# Fitting a minibinder to DinB

A tyrosine on a loop is the landmark of this site on the damage-inducible protein DinB from Fictibacillus. Several side chains of the starting design, a 68-residue minibinder, gather around it.

Target sequence: MKNHAREMYDYHAWANARIFEKLRELPEDLFKREMRQSIFPSLSTVMVHMYLTDNLWLKIMQGVDMQEGLAASDTLRKEAEAETLLEMEKRYKNLAEEYKDYIDHHDMEKVFAVDNPYAGQLDTTPMETIYHISTHGNYHRGHVAAMIRQTGNTSVMQDYGLYLYTKNADFVSPV

Starting binder: MLTMLEVGEVFKQAAEELGIDRAKLAFQLDQRGLRFPDEDDLIAFIFDVEGPSEDIERVVRRTLRRLR

This is the structural model for those sequences.
């Protein structure tokens, strides 16, 4: 049986990795540089926001109450915003391993309830959660790509179509 | 600093009294990564999402006073 949740998450992790590959190529000061024209103050705050969202939803899928998870995220935000590019990349890699383990060992269609203090009640599934974080990630990765271009640097491609071509390139005929 | 429960109750009351889309406010908040030092900042946010409205301002101020 094809695991669509795992395929979508693998794309999401690949897209995040491409962002970090590009960020490592840029001048070191760019990660934290203030960008007054963007929704977020810097590239680092966008990456922290994406990380915190992914982390929260994993905790929710694992049974953590959303109000408690949101409160913990506020505390974690201050720590994460102080971190270097390499420290943040390590957080993303560790979280990706936790997500892959969760997806491989849980029912992606089991309905669970969320009580979001801002948005209200939601009944959802781990499958829908994976789509949410992946599409939320794409929204903000578009901002990151635009922010990088605005610094005068070449930007990054993380399109799903590119992922498909990259994935197929690893499938090389032996002869 | 307004708490998540205060902001959440404002969104709930705005939806119930004014028909504002609660989920829209919540996800606009998330997409901007905002926190609100006081009610004036929260009013400004909702005005930016929904447009200026005396009804919005009234609901926000009344709701927060009830929670104090």

That tyrosine is the target's Tyr118, met by binder Met4, Val7 and Phe11 from helix 1, and Arg22, Ala26 and Leu29 from helix 2. Each trial makes substitutions in the best binder so far, called the template. All structures, and every gain, loss or lack of effect, are computed estimates rather than measurements.

## Trial 1

What does Leu5Ala + Phe11Ile + Phe27Tyr + Gln31Val do across helices 1 and 2? Predicted affinity is about the same, and the template stays.

The binder shifts position. Its Tyr27 hydrogen-bonds to target Tyr139, Val31 lies against target Ile39 and Tyr139, and Ile11 still meets target Tyr118. Position 5 trades contact with target Gln67 for a backbone hydrogen bond to Asp74, while binder Met4 leaves target Leu70 and Tyr118. Gains and losses may cancel.

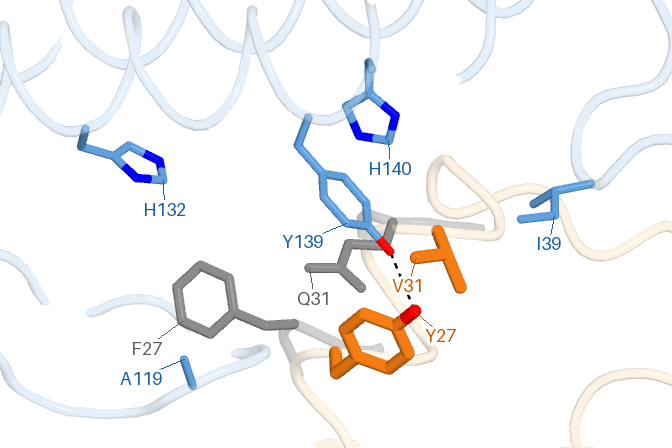
Gln31Val and Phe27Tyr, old side chains gray and new ones orange, with target Ile39, His132 and Tyr139 in blue. Dashes in these pictures mark polar contacts in a single prediction; the description keeps to bonds found in a majority of the models.

## Trial 2

How do two histidines, Leu5His + Phe27His, fare? They leave predicted binding essentially unchanged and are not kept.

Neither settles against the target, and binder Asp30 loses its hydrogen bond to target His136. Leu5 rested only on target Gln67 and Phe27 merely grazed the surface, so these two binder positions may have had little to lose.

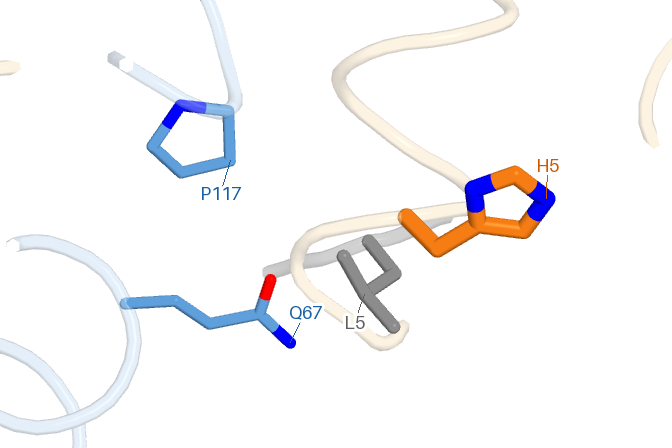
Leu5His beside target Gln67 and Pro117.

## Trial 3

What follows from Met4Leu + Gly8Phe + Phe11Val + Leu29Tyr? Predicted binding is weaker.

The variant cannot be placed reliably, so its contacts are unknown. All four positions lie near target Tyr118. A ring replacing the binder's tiny Gly8 could crowd that loop, though no single substitution can be blamed.

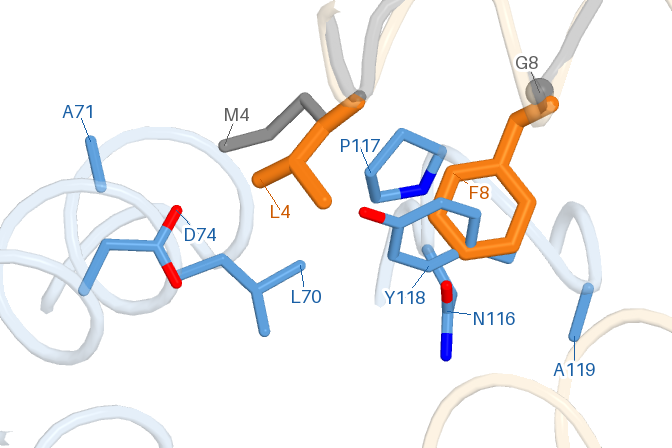
Met4Leu and Gly8Phe laid onto the template's pose, near target Leu70, Pro117 and Tyr118.

## Trial 4

What if every replacement stays hydrophobic, as in Met4Ile + Leu5Ile + Ala26Leu + Leu29Phe? Predicted affinity decreases.

No dependable bound arrangement emerges. Binder Ala26 and Leu29 already touch target Tyr118, so enlarging both may overfill that space. Isoleucine also branches close to the backbone and may fit where flexible Met4 sat only with difficulty.

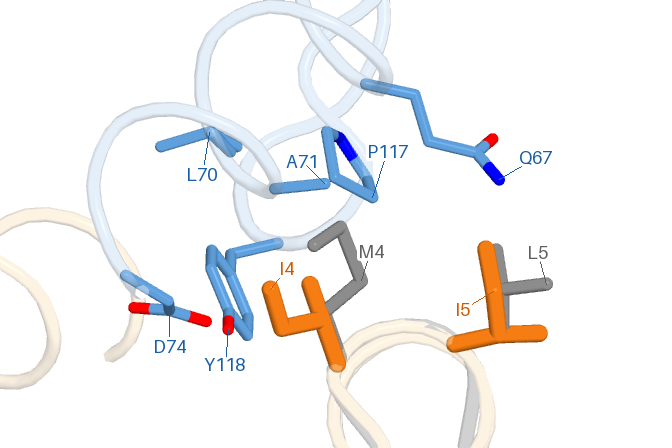
Met4Ile and Leu5Ile overlaid on the template's pose, with target Gln67, Leu70 and Ala71.

## Trial 5

How does helix 2 take Ala26Glu + Phe27Tyr? The pair weakens predicted binding.

The binder's placement becomes uncertain. In the template, Ala26 tucks its methyl group against target Tyr118 and Ala119, where a longer, charged glutamate probably fits poorly. Phe27Tyr appeared in the neutral first trial, which points suspicion at the glutamate without proving it.

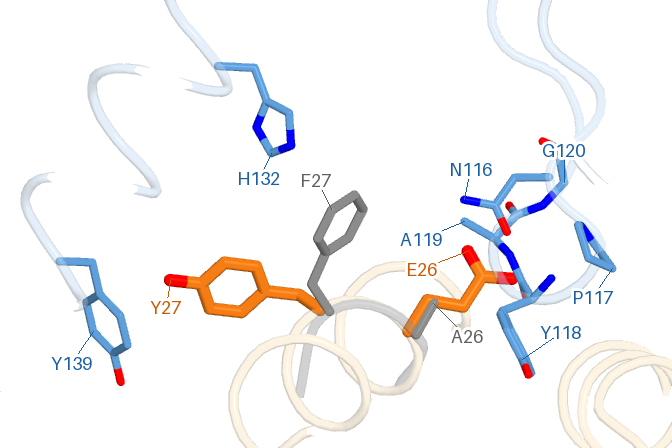
Phe27Tyr and Ala26Glu laid onto the template's pose, near target Tyr118, Ala119 and Tyr139.

## Trial 6

What comes of Thr3Lys + Gly8Ala + Gln31Thr + Leu34Met? Predicted affinity increases, and this variant becomes the template.

Two previously unengaged binder loop positions join the interface: Lys3 rests against target Asp74, and Met34 against target His49 and Tyr118. Binder Ala8 adds a methyl group against target Pro117 and Tyr118, and Met4 gains a backbone hydrogen bond to target Asp74.

In exchange, binder Thr31 only brushes target Tyr139, and Arg35 loses its salt bridge to target Asp74. The added packing plausibly outweighs this, but the credit belongs to the set.

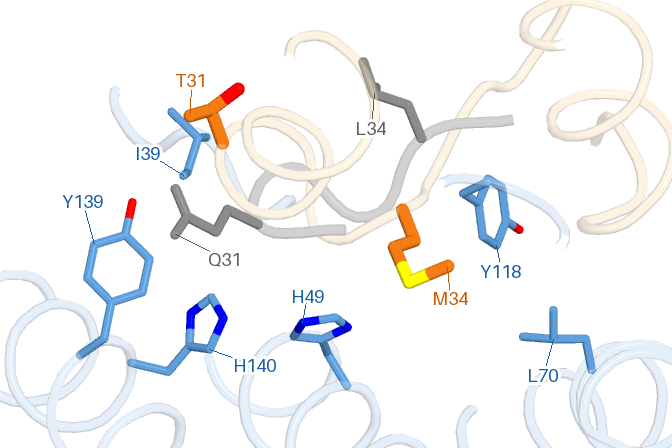
Gln31Thr and Leu34Met with target His49, Tyr118 and Tyr139.

## Trial 7

What happens when Lys3Arg + Phe11Lys + Arg22Ala + Ala26Lys redistributes positive charge? Predicted binding is far weaker.

The model finds no convincing complex. Alanine cannot make the hydrogen bonds from binder Arg22 to the backbone of target Pro117 and Tyr118. Lysines also replace two nonpolar neighbours of that tyrosine, and burying an unpaired charge is generally costly. Either effect could contribute.

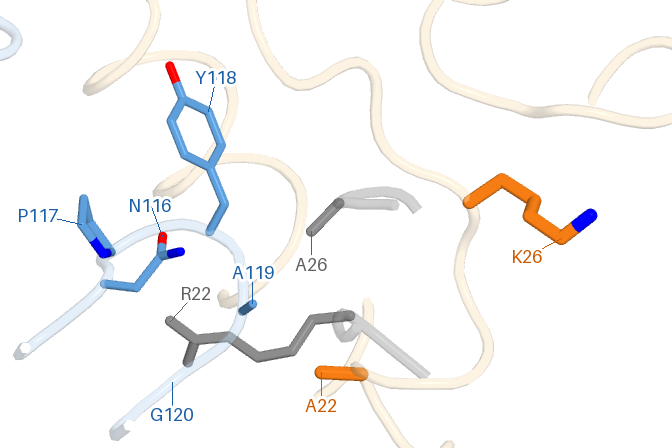
Ala26Lys and Arg22Ala overlaid on the template's pose, beside target Pro117, Tyr118 and Ala119.

## Trial 8

How does Met1Arg + Lys3Met + Met4Val + Leu5Gln play out at the binder's N-terminus? There is a large decrease in predicted affinity.

With no trustworthy placement, only the old contacts offer clues. Binder Met4 spans target Leu70, Ser73 and Asp74, while Leu5 covers target Gln67 and Leu70. Shorter valine and polar glutamine may cover this helical surface poorly.

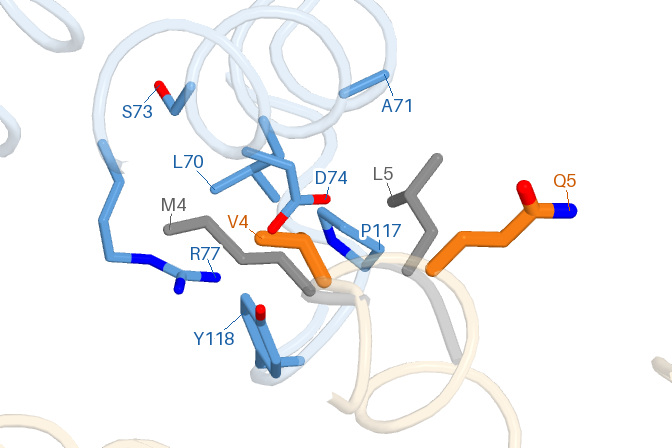
Met4Val and Leu5Gln laid onto the template's pose, with target Leu70, Ser73 and Asp74.

## Trial 9

What does Leu29Tyr do alone in helix 2? Predicted binding weakens.

Like the leucine, the new ring touches target Tyr118, but binder Val7 loses that same partner and Met4 loses target Leu70. Although binder Thr31 gains contact with target Tyr139, the extra bulk seems to unsettle helix 1.

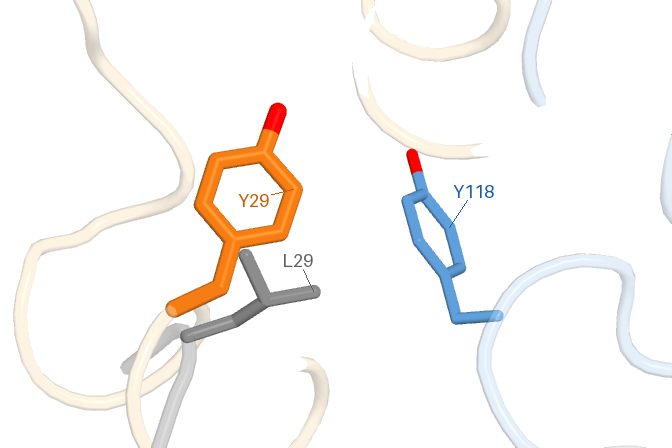
Leu29Tyr next to target Tyr118.

## Trial 10

And a tyrosine in helix 1, Met4Tyr? Predicted binding is stronger, so the substitution enters the template.

Binder Tyr4 keeps methionine's packing against target Leu70, Ser73 and Asp74, along with the backbone hydrogen bonds to Asp74 and Tyr118. It also reaches target Arg77, both lying against it and hydrogen-bonding to it. A ring with a polar tip appears well suited to a patch running from leucine to arginine.

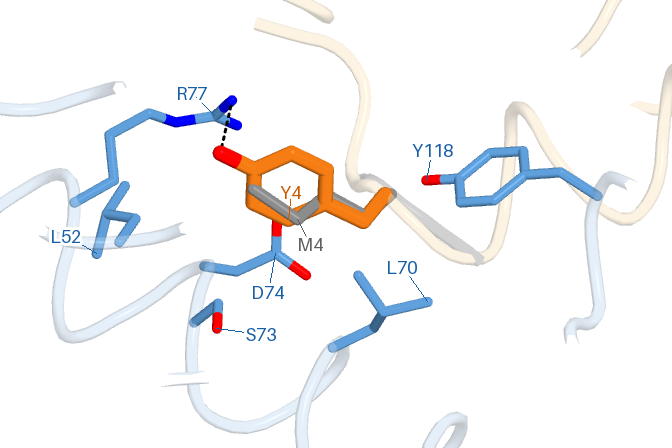
Met4Tyr among target Leu70, Ser73, Asp74 and Arg77.

## Trial 11

Where does Val7Phe + Phe27Val + Arg32Tyr + Arg35His lead? Predicted affinity decreases sharply.

The bound arrangement is unreliable. In the template's loop, Arg35 lies along target Phe40, Pro41 and Thr45 and forms a salt bridge with Glu81, which a shorter, mostly neutral histidine is unlikely to reproduce. Binder Phe7 may also crowd target Tyr118.

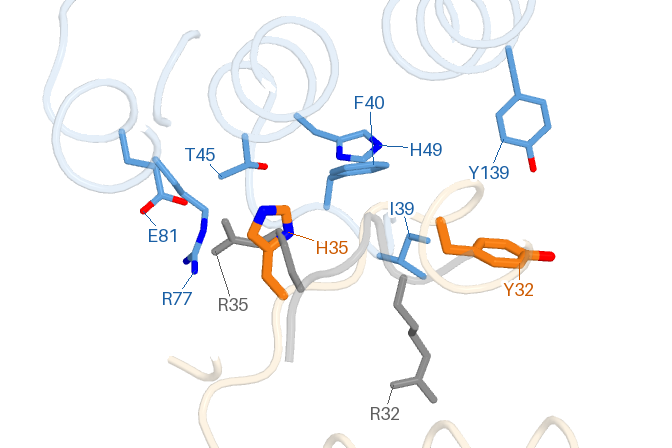
Arg35His and Arg32Tyr with target Phe40, Thr45, Glu81 and Tyr139.

## Trial 12

What is the effect of Ala44Asp in helix 3? Predicted affinity holds steady, and the template is retained.

Neither residue makes lasting contact with the target, so the added charge is probably too remote to matter.

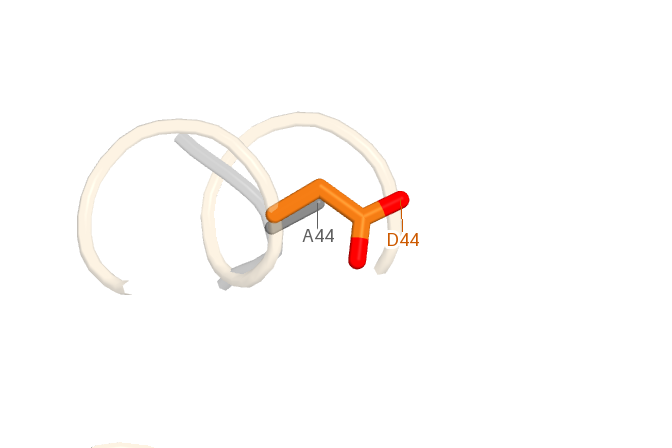
Ala44Asp, with no target residue near enough to draw.

## Trial 13

How does exchanging one aromatic residue for another, Tyr4Trp, turn out? Predicted binding is much weaker.

The binder no longer has a well-defined position. Tryptophan is broader and lacks tyrosine's hydroxyl, so it may both fit the target helix poorly and forfeit the hydrogen bond to target Arg77.

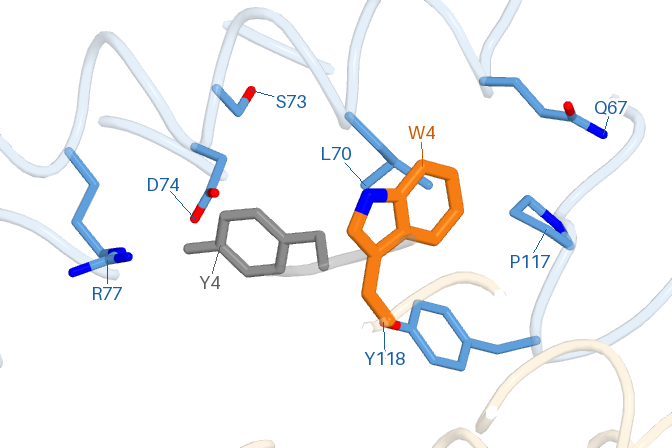
Tyr4Trp near target Leu70, Asp74 and Arg77.

## Trial 14

What about the combination Tyr4Trp + Phe11Met? Again, predicted affinity decreases greatly.

Placement remains uncertain. Replacing binder Phe11 with a more flexible neighbour for target Tyr118 does not rescue the tryptophan, which alone is enough for a large loss.

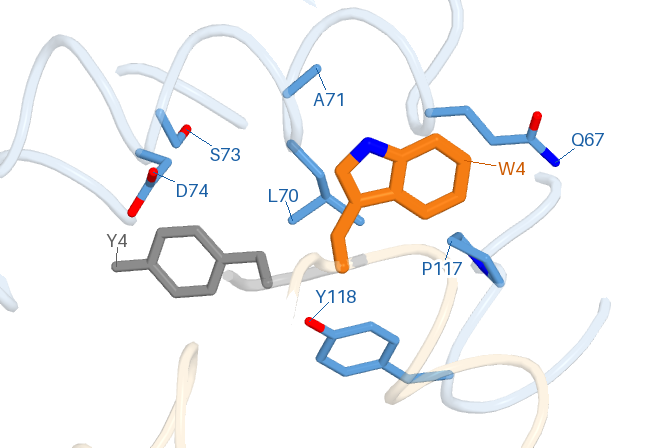
Tyr4Trp with target Leu70, Asp74 and Tyr118.

## Trial 15

What results when Ala23Ile + Leu29Ala enlarges one helix 2 side chain and trims another? Predicted affinity increases, and both substitutions are carried forward.

Binder Ile23 settles against target Ala119, which alanine only skimmed, and Thr31 gains contact with target Tyr139. Meanwhile, binder Ala29 lets go of target Tyr118, Ala26 of target Ala119, and Gly33 and Met34 of target His49. New packing or relieved crowding could be responsible, but the contacts do not settle it.

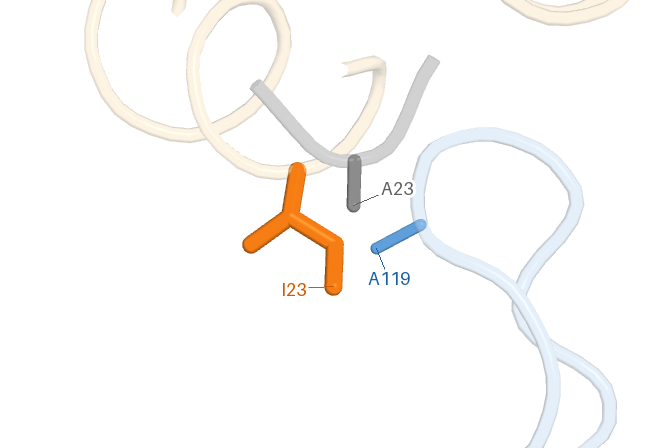
Ala23Ile beside target Ala119.

## Trial 16

How does the binder's loop respond to Arg35Gly? The result is weaker predicted binding.

Glycine gives up the packing along target Phe40, Pro41 and Thr45 and the salt bridge to Glu81. Those interactions apparently matter more than removing a like charge near target Arg77, or binder Asp30 gaining a backbone hydrogen bond to target His140.

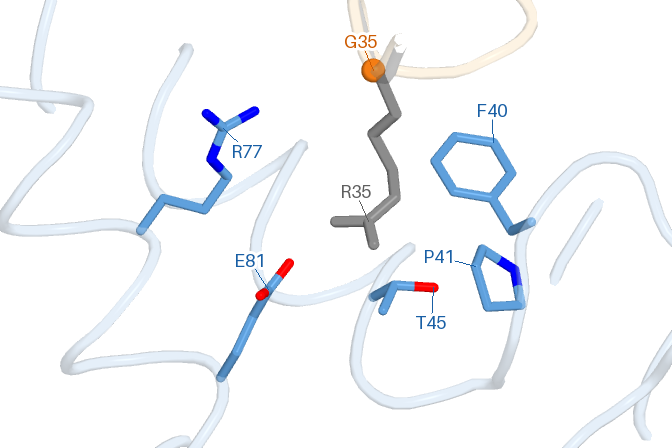
Arg35Gly with target Phe40, Pro41, Thr45, Arg77 and Glu81.

## Trial 17

What does a charge in helix 2, Ile23Arg, bring? Predicted binding is about level, so isoleucine stays.

Arginine preserves the contact with target Ala119 and adds a hydrogen bond to its backbone. The cost of stripping water from a charged, flexible side chain may offset that bond.

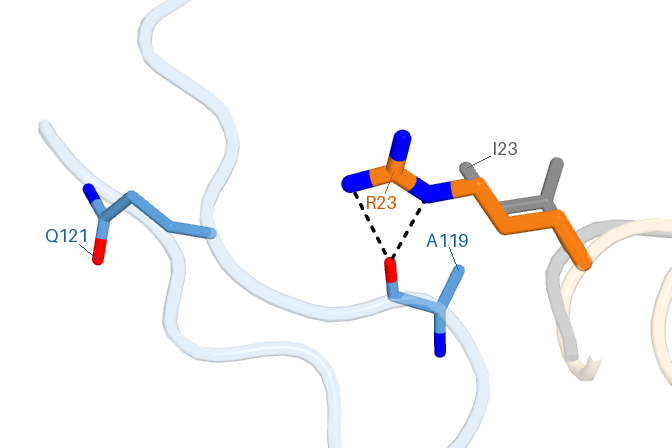
Ile23Arg near target Ala119 and Gln121.

## Trial 18

How does Leu5Glu + Arg22Val + Asp30Glu + Arg35Val compare with the template? Predicted affinity decreases steeply.

No reliable complex is found. The valines remove both arginines' polar interactions, and binder Glu5 puts charge where leucine met target Gln67, Leu70, Ala71 and Pro117. Binder Asp30 hydrogen-bonds to target His49, His136 and His140, a geometry that longer glutamate might miss. These effects cannot be separated.

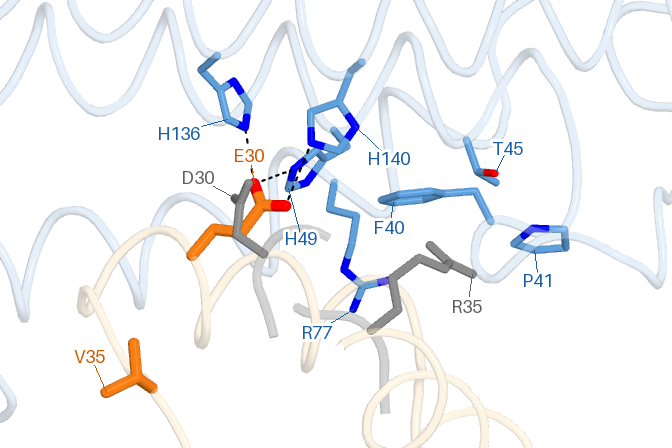
Asp30Glu and Arg35Val with target Phe40, His49, His136 and His140.

## What this target wants

The best design comes from trial 15 and carries Thr3Lys + Met4Tyr + Gly8Ala + Ala23Ile + Leu29Ala + Gln31Thr + Leu34Met. Its predicted binding is far stronger than the starting design's, and its interface is modelled with confidence.

Final binder: MLKYLEVAEVFKQAAEELGIDRIKLAFQADTRGMRFPDEDDLIAFIFDVEGPSEDIERVVRRTLRRLR

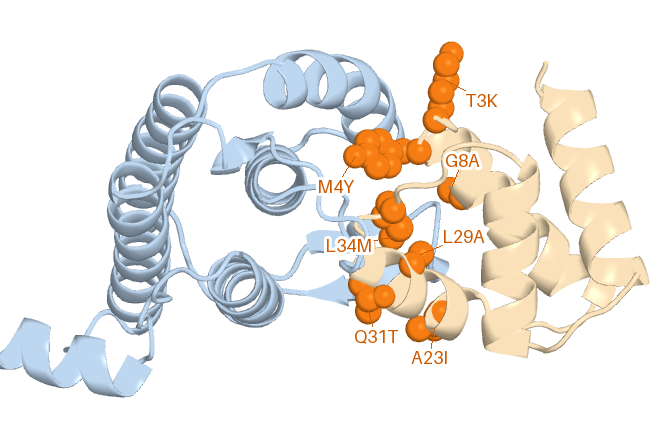
The final complex, target pale blue and binder pale orange, with side chains that differ from the start as orange spheres.

The predictions favor a close-fitting nonpolar surround for target Tyr118, supplied by binder Val7, Ala8, Phe11, Ala26 and Met34. Beside it, binder Arg22 hydrogen-bonds to the target loop's backbone, and either isoleucine or arginine at position 23 can cover target Ala119.

Single substitutions give the clearest evidence. They favor tyrosine at binder position 4, reaching from target Leu70 to Arg77, and arginine at 35, pairing with target Glu81. The model also has binder Lys3 against target Asp74, Leu5 against target Leu70, Asp30 among the target histidines and Thr31 against target Tyr139, though none is tested alone.

The predictions argue against tryptophan at binder position 4, tyrosine at 29 and glycine at 35. More tentatively, since the evidence comes from combined substitutions, they discourage large rings at 7 and 8, charge at 11, bulk or charge at 26, and the loss of Arg22.